# Side-chain swaps in an antibody Fv against a MarR-family regulator

A loop glutamate, contacted by both antibody chains in the starting model, was the most distinctive residue of the site. The target was a MarR-family DNA-binding transcriptional regulator from Rhodobacterales. Every structure and binding effect described here was predicted by computation, not measured.

Target sequence: MTSPKPRTWKATPNTATRIVAGLFRSRNYVWNNDHKVAEQHGITWTQFLILRALRFTNEALTLTPTQLYEAAQASSSGTAKMLAGLAEMGLIERFPNPDDARSTLARLTEKGADLTEQIVDELIEMNTALFDGVLTTEEREQLADLLGKLSAELRERV

Starting Fv: VH: EVKLEESGGGLVQPGGSMKLSCVASGITFGYQHMSWVRQSPEKGLEWVAEIQPLMVDGATHYAASVKGRFTISRDDSKSSVYLQMNNLRPEDTGIYYCTTVNNSVHRKYYWGQGTSLTVSS VL: DIVLTQSPASLAVSLGQRATISCRASESNPLLGSLGMNWFQQRPGQPPKLLIYAASFLASGVPARFSGSGSGTDFSLNIHPMEEDDTAMYFCQQSLNNPKTFGGGTKLEIK

This is the structural model for those sequences.
């Protein structure tokens, strides 16, 4: 009886492989640092993502239930709990959708918008400092341009 | 106090080009969705283009009547939004307004005073 | 595209009376429809000014004699009592669906 032979690699890792691996690792390291800023203000990172999505969405500062679930990356019950916490802190208001009684909308309060902007400013400051001594100004510009190009094209294909 | 100031309008022949500028003050420009809206007697108010904050995605959107001819862009370091208009047609004639909504406080919709564009032989 | 049809195109109202302007949308956005419905006032030689947002909320600094209502596809702007300074063009706008669209406008004047 023969044991299964180990599979050999059919393809050689290349530059695309390194880019994808680097994107995931870099995202995780940046997140490990960034989520603490939200926690210092008494909210979870996921709650901050909800606030940020509301702040930068549209003129109404509100999102559909589907958009909230996507921003929270959570179940409907998990999202509802996070929204209740945000509402109790006075950072959002919840109200019935006047155009669809089955859905509940969330809207930023003035306090919620102010906190969101404060956290965003702190994140910009901290992440700028993070890249000091790691990437030159030119390298940061090149990387930002390449990531912008990549994300725009991937949005169209996936 | 939020202030939007458009410039760059004028008289241009059909097929010509023009670049409009809008400078914003009294607002944190990097958070703002910026738009151009035009007004003419024949068509009334018509949304032309918008550009998202760069921290969101910087995505641009255009009215069908101008897509492929107009390009909206922004320079956050100058608190400015631009509208490059190519292959201009007589129906592009109107007053061009720069607009934004202040999403960080009570809802306010800001409009500049407008800059006039005339496309005529 | 969401087409906004305003009526009437022109309206003359006596001082102190009620002016009502209608805006009908060609379709509704069931998720955000009325929340994107705005009303603007434009006096001669001036840019538009926001009066009402989200169909019924009064914009900052706008007198309480202005009010908005409606949902789905049918929206109204009411002015009561009519004052001399209310002579202007009025536009509805939907702002949450691209392309954003405006109504054709209503000229309001004192009878």
């Amino acid at each position: 009886m023969t044991s299964p032979k180990p599979r050999t690699w059919k393809a050689t890792p290349n530059t695309a492989t390194r880019i994808v691996a680097g994107l995931f690792r870099s995202r995780n390291y940046v997140w490990n640092n960034d989520h603490k800023v939200a926690e210092q203000h008494g909210i979870t990172w996921t709650q901050f993502l909800i606030l940020r999505a509301l702040r930068f969405t549209n003129e109404a500062l509100t999102l559909t239930p589907t958009q909230l679930y996507e921003a929270a990356q959570a179940s409907s019950s998990g999202t509802a709990k996070m929204l209740a916490g945000l509402a109790e802190m006075g950072l959002i208001e919840r109200f019935p959708n006047p155009d669809d009684a089955r859905s509940t909308l969330a809207r930023l309060t003035e306090k919620g918008a102010d906190l969101t902007e404060q956290i965003v400013d702190e994140l910009i400051e901290m992440n700028t400092a993070l890249f000091d001594g790691v990437l030159t100004t030119e390298e940061r510009e090149q990387l930002a341009d390449l990531l912008g190009k990549l994300s725009a094209e991937l949005r169209e294909r996936v | 106090e939020v202030k939007l100031e458009e410039s760059g309008g004028g008289l241009v022949q059909p097929g010509g080009s023009m670049k409009l500028s809008c400078v914003a003050s009294g607002i944190t420009f990097g958070y703002q969705h910026m738009s151009w809206v035009r007004q003419s007697p024949e068509k009334g108010l018509e949304w032309v283009a918008e550009i998202q904050p760069l921290m969101v995605d910087g995505a641009t959107h255009y009215a069908a009547s101008v897509k492929g001819r107009f390009t909206i862009s922004r320079d956050d370091s100058k608190s400015s939004v631009y509208l490059q208009m190519n292959n201009l047609r007589p129906e592009d004639t109107g007053i061009y307004y720069c607009t934004t909504v202040n999403n960080s406080v009570h809802r306010k919709y800001y409009w500049g005073q407008g800059t006039s564009l005339t496309v005529s032989s | 595209d969401i087409v906004l049809t305003q009526s009437p195109a022109s309206l003359a109202v006596s001082l102190g009376q009620r002016a009502t302007i209608s805006c009908r949308a060609s379709e509704s956005n069931p998720l955000l429809g009325s929340l994107g419905m705005n009303w603007f006032q434009q006096r001669p030689g001036q840019p538009p000014k926001l009066l009402i947002y989200a169909a019924s909320f009064l914009a900052s600094g706008v007198p309480a004699r202005f009010s908005g209502s409606g949902s789905g596809t049918d929206f109204s702007l009411n002015i009561h009592p009519m004052e001399e300074d209310d002579t202007a063009m009025y536009f509805c706008q939907q702002s949450l669906n691209n392309p954003k669209t405006f109504g054709g406008g209503t000229k309001l004047e004192i009878k």

The prefixes H: and L: mark the binder's heavy and light chains, while unprefixed residues, such as that glutamate, Glu59, are the target's. Numbering runs sequentially along each chain. Each candidate was built from and compared with the parent, the best design so far.

## 1. H:D57N + L:L31I + L:S95Q

H:D57N + L:L31I + L:S95Q roughly matched the parent in silico and was not kept. H:Asn57 lost the aspartate's salt bridge to Arg155, L:Ile31 only grazed Thr64, and L:Gln95 lost the serine's hydrogen bond to Glu59. H:Val105 gained packing against Arg107, but the contacts did not clearly explain why the losses were tolerated.

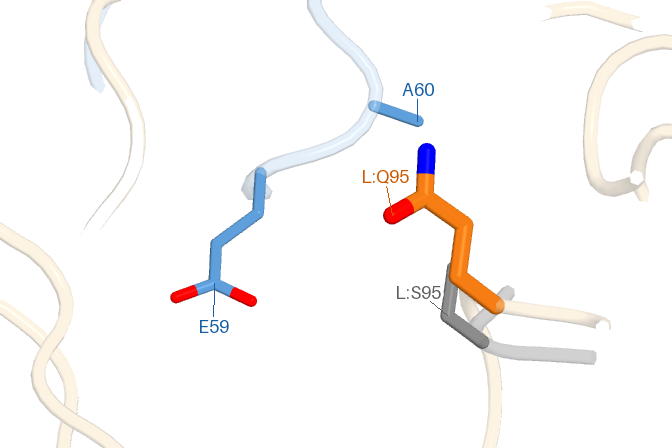
L:S95Q beside Glu59 and Ala60, with the old side chain gray, the new one orange and target residues blue. These views use one predicted model apiece and draw its polar contacts as dashes; the text goes by what most predictions agree on, which may be fewer bonds.

## 2. H:Y31H + L:L96Q

H:Y31H + L:L96Q underperformed severely in silico, yielding no reliable pose. In the parent, H:Tyr31 lay against Phe56, Glu117 and Val120 and hydrogen-bonded to Asp121, while L:Leu96 touched Asn58 and Ala60. Both swaps reduced nonpolar surface, and either could have been responsible.

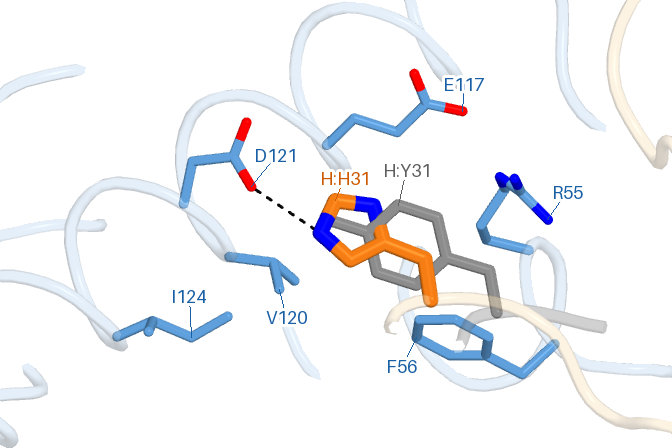
H:Y31H among Phe56, Glu117, Val120 and Asp121.

## 3. L:N97G

L:N97G outperformed the parent in silico and was carried forward. Neither residue at this CDR-L3 position held a stable target contact. Elsewhere, H:Asn103 reached Glu59 and L:Leu32 reached Thr62, while H:Tyr31 left Glu117. Glycine's backbone freedom may have helped the loops settle.

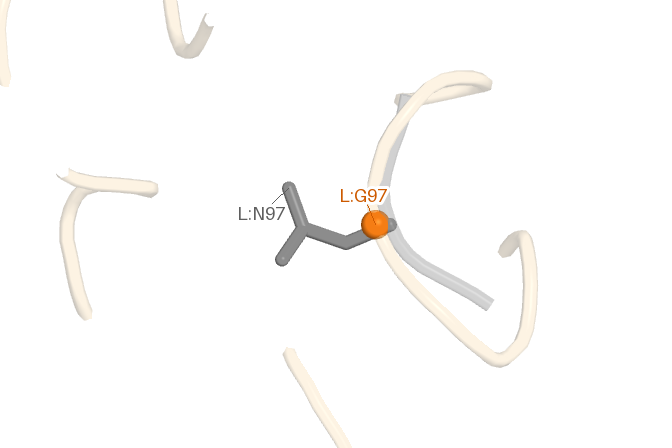
L:N97G, with no target residue near enough to draw.

## 4. L:S95N

With L:S95N, the candidate underperformed in silico. The serine's hydrogen bond to Glu59 gave way to glancing contact, and H:Asn103 and H:Arg107 also stopped packing there. These wider losses may have mattered, since candidate 1 had shed the same bond without net cost.

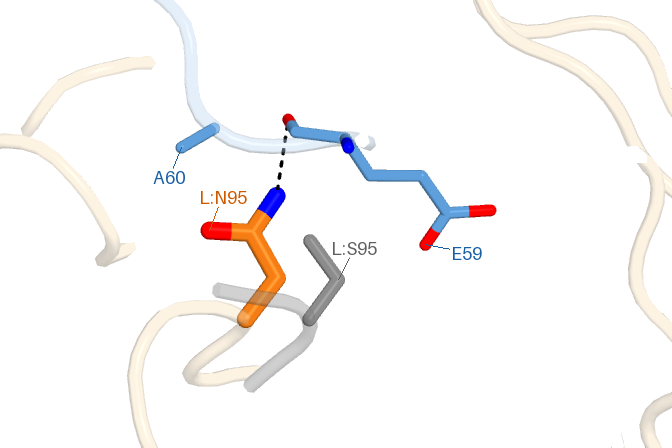
L:S95N next to Glu59 and Ala60.

## 5. L:S34R

L:S34R underperformed by a wide margin in silico. The CDR-L1 serine had hydrogen-bonded to Asp99 through both backbone and side chain. Arginine, despite its complementary charge, found no lasting partner; the pose moved, and the H:Arg107 salt bridge to Glu59 broke. The long side chain probably fitted poorly.

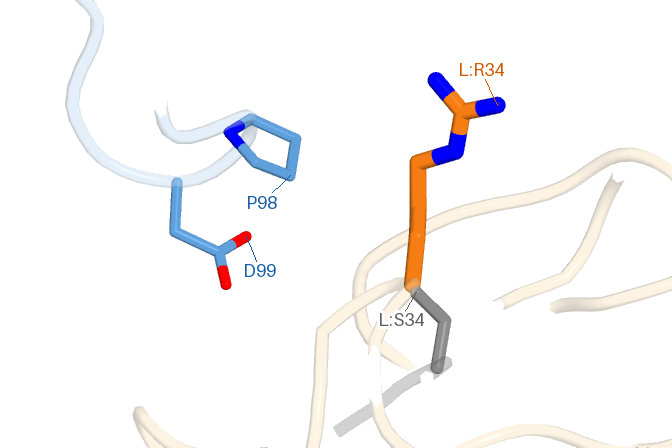
L:S34R near Pro98 and Asp99.

## 6. H:N102S + L:S95A

The pair H:N102S + L:S95A underperformed in silico. H:Ser102 lost a faint contact with Arg55, and L:Ala95 had no hydroxyl to offer Glu59. That glutamate also lost its salt bridge and some packing with CDR-H3, a plausible cost attributable to neither swap alone.

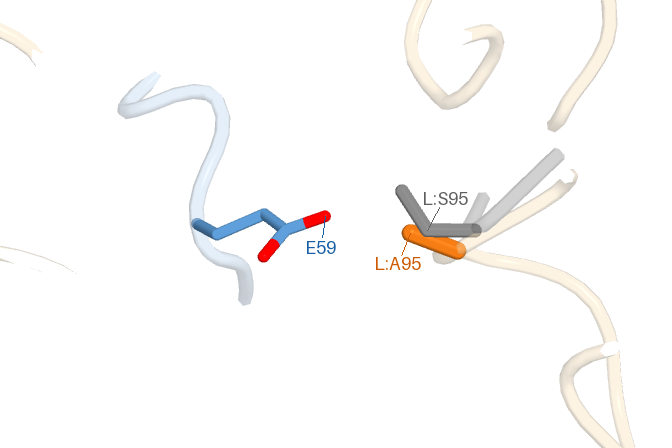
L:S95A beside Glu59.

## 7. H:G58A + H:R107Y + L:L96R

H:G58A + H:R107Y + L:L96R outperformed the parent in silico, and all three swaps were kept. The pose shifted, and the salt bridge to Glu59 changed chains. H:Tyr107 gave it up and rested on Ala60, while L:Arg96, replacing a leucine that had touched Asn58, paired with Glu59 and hydrogen-bonded to the backbone of Ala60 and Thr62.

H:Asn103 gained bonds to the backbone of Thr57 and Glu59, whereas H:Ala58 stayed out of steady contact. The richer polar network probably helped, although no swap was tested alone.

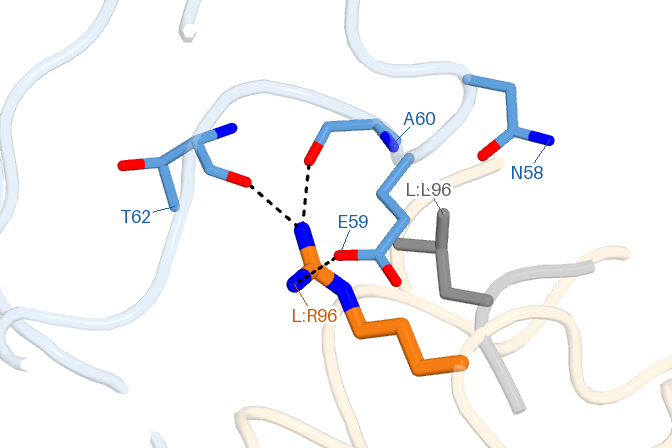
L:L96R with Asn58, Glu59, Ala60 and Thr62.

## 8. L:G33D + L:F57T

In silico, L:G33D + L:F57T underperformed. Removing the CDR-L2 ring ended its packing against Leu61, which L:Ala54 also left. L:Asp33, like the glycine, only brushed Asp99, but brought a like charge near it. Lost hydrophobic contact or repulsion could have accounted for the decline.

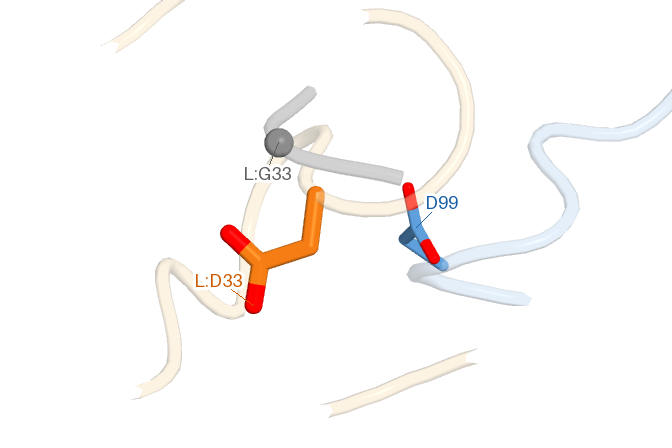
L:G33D near Asp99.

## 9. H:H33Y + L:L32M

The candidate carrying H:H33Y + L:L32M outperformed in silico and became the parent. H:Tyr33 kept the histidine's bond to the Phe56 backbone and its contact with Asn58, adding packing against Phe56 and Thr57. Flexible L:Met32 retained Thr64 and Leu105 and added Thr62. Both seemed to fill more space without sacrificing existing interactions.

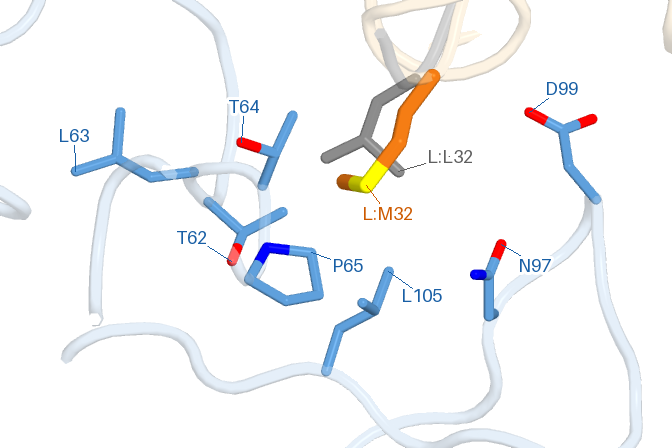
L:L32M among Thr62, Thr64 and Leu105.

## 10. H:S104K + H:Y107D + L:L31N

H:S104K + H:Y107D + L:L31N underperformed in silico. H:Lys104 traded contact with Arg55 for salt bridges to Asp114 and Glu117, but H:Asp107 lost the tyrosine's packing against Ala60. L:Asn31 remained marginal at Thr64. The new ion pairs apparently did not offset packing lost here and at Thr57, Leu105 and Glu110.

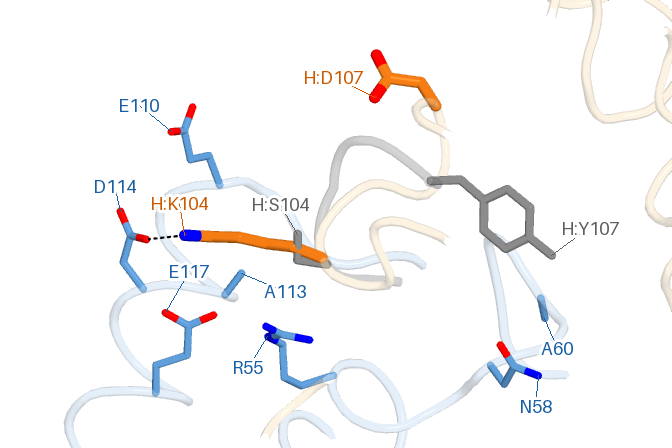
H:S104K + H:Y107D with Arg55, Ala60, Asp114 and Glu117.

## 11. H:Y107R + L:M32E + L:R96F

H:Y107R + L:M32E + L:R96F greatly underperformed in silico, and its placement on the target was uncertain. Phenylalanine could not reproduce the salt bridge and hydrogen bonds of L:Arg96, while the other swaps put charges where neutral side chains had packed. Any of these could have contributed.

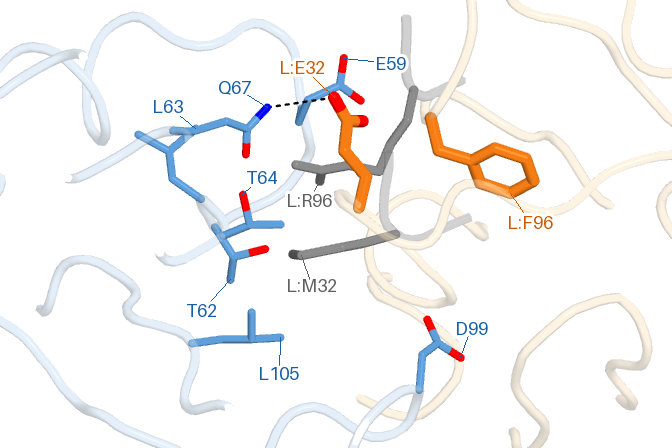
L:M32E + L:R96F with Glu59, Thr62, Thr64 and Leu105.

## 12. H:Y31R + H:A59P + L:S95R

Together, H:Y31R + H:A59P + L:S95R underperformed drastically in silico, leaving no trustworthy pose to interpret. H:Ala59 and L:Ser95 had only skimmed the target, so losing the H:Tyr31 ring beside Phe56 was a natural suspect. Backbone strain from proline or crowding by L:Arg95 was also possible.

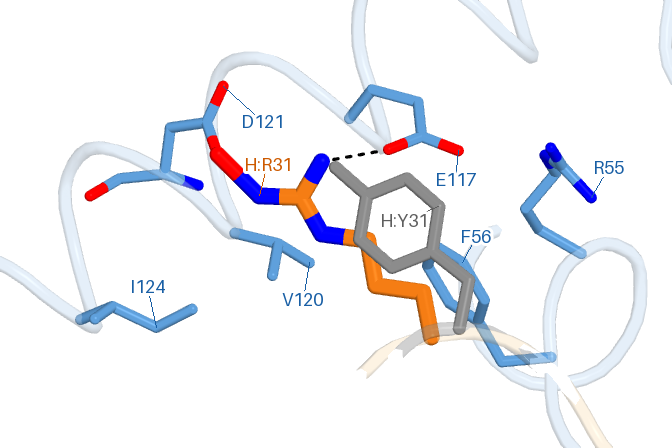
H:Y31R among Arg55, Phe56, Glu117 and Asp121.

## 13. H:Y107K

The single swap H:Y107K underperformed heavily in silico. Lysine lost the contact with Ala60, and H:Asn103 lost its bonds to the backbone of Thr57 and Glu59. In this parent, the tyrosine may have both covered Ala60 and braced CDR-H3.

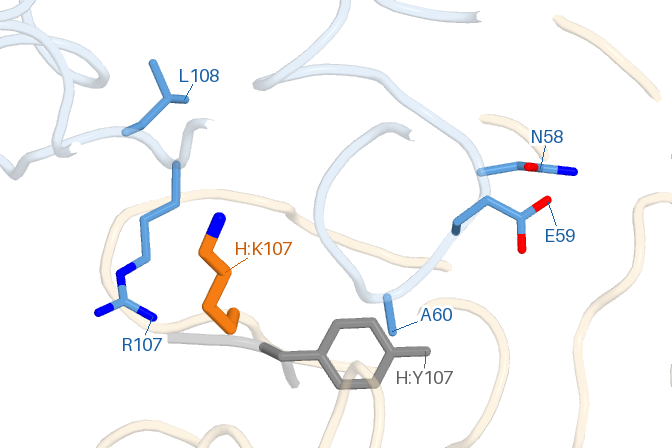
H:Y107K near Asn58, Glu59, Ala60 and the target's Arg107.

## 14. H:D57N + L:S34Q + L:F57W

H:D57N + L:S34Q + L:F57W underperformed sharply in silico. The Arg155 salt bridge disappeared, L:Gln34 spread over Pro98 and Asp99, and L:Trp57 left Leu61 for Phe95 and Arg107. L:Met32 lost Thr64 and Leu105. Because candidate 1 had tolerated H:D57N, the bulkier light-chain residues were the likelier cause, though the backgrounds differed.

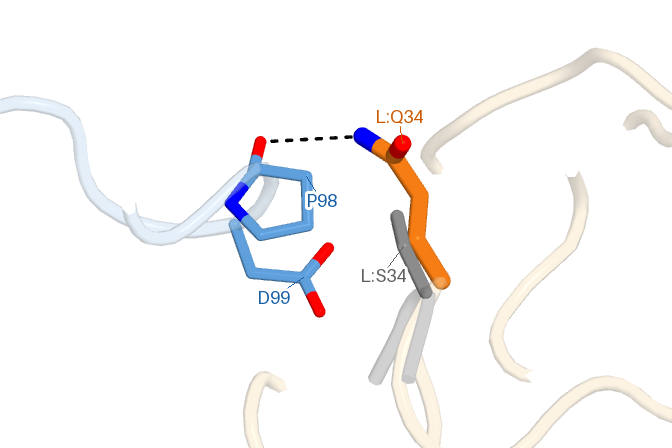
L:S34Q beside Pro98 and Asp99.

## 15. H:E50N + H:V56K + L:R96K

With H:E50N + H:V56K + L:R96K, the candidate underperformed by a large margin in silico. H:Asn50 lost the glutamate's hydrogen bond to Asn58, and H:Lys56 stayed peripheral to Phe56. L:Lys96 kept the arginine's charge but none of its contacts, suggesting that this position depended on the guanidinium group's multiple hydrogen-bond donors.

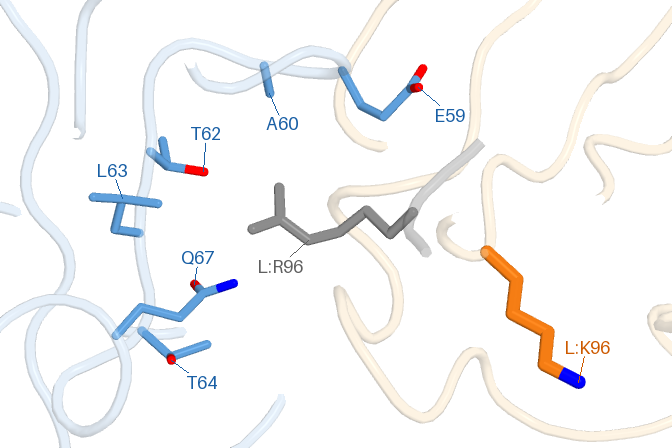
L:R96K with Glu59, Ala60 and Thr62.

## 16. H:Y31F + H:D57M + H:V105K

H:Y31F + H:D57M + H:V105K underperformed in silico. H:Phe31 still lay against Phe56 but lacked the hydroxyl that had bonded to Asp121, and H:Met57 exchanged the Arg155 salt bridge for contact with Ser151. New salt bridges from H:Lys105 to Glu110 and Asp114 apparently did not compensate.

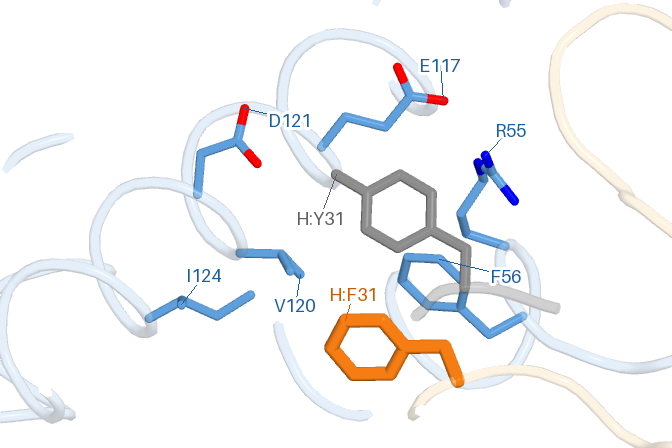
H:Y31F among Phe56, Val120, Asp121 and Ile124.

## The resulting design and what the predictions favored

Candidate 9 was the best design and far outperformed the start in silico. It carried H:H33Y + H:G58A + H:R107Y + L:L32M + L:L96R + L:N97G.

Final Fv: VH: EVKLEESGGGLVQPGGSMKLSCVASGITFGYQYMSWVRQSPEKGLEWVAEIQPLMVDAATHYAASVKGRFTISRDDSKSSVYLQMNNLRPEDTGIYYCTTVNNSVHYKYYWGQGTSLTVSS VL: DIVLTQSPASLAVSLGQRATISCRASESNPLMGSLGMNWFQQRPGQPPKLLIYAASFLASGVPARFSGSGSGTDFSLNIHPMEEDDTAMYFCQQSRGNPKTFGGGTKLEIK

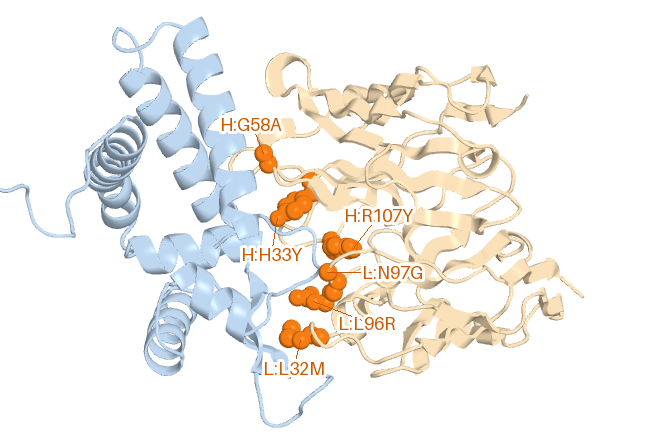
The final complex, with the target pale blue, the binder pale orange and side chains changed from the start as orange spheres.

The predictions favored a binder that engaged both the side chains and the backbone of the loop from Phe56 to Thr64. In the confidently modelled final interface, L:Arg96 paired with Glu59, supported by hydrogen bonds from H:Asn103 and the L:Gly97 backbone, while H:Glu50 bonded to Asn58. Neutral packing residues surrounded this polar center: H:Tyr31, H:Tyr33 and H:Met55 at Phe56, H:Tyr107 at Ala60, L:Phe57 at Leu61, and L:Met32 across Thr62, Thr64 and Leu105. Farther out, small L:Ser34 met Asp99, the H:Tyr31 hydroxyl met Asp121, and H:Asp57 met Arg155, although that last pair was once lost without net cost.

Single swaps argued against lysine in place of H:Tyr107, arginine in place of L:Ser34, and asparagine in place of L:Ser95. Combined swaps argued, less directly, against replacing H:Tyr31, L:Phe57 or L:Arg96. Predicted binding favored preserving this network and extending its packing over adding salt bridges to the neighboring acidic helix at the expense of existing contacts.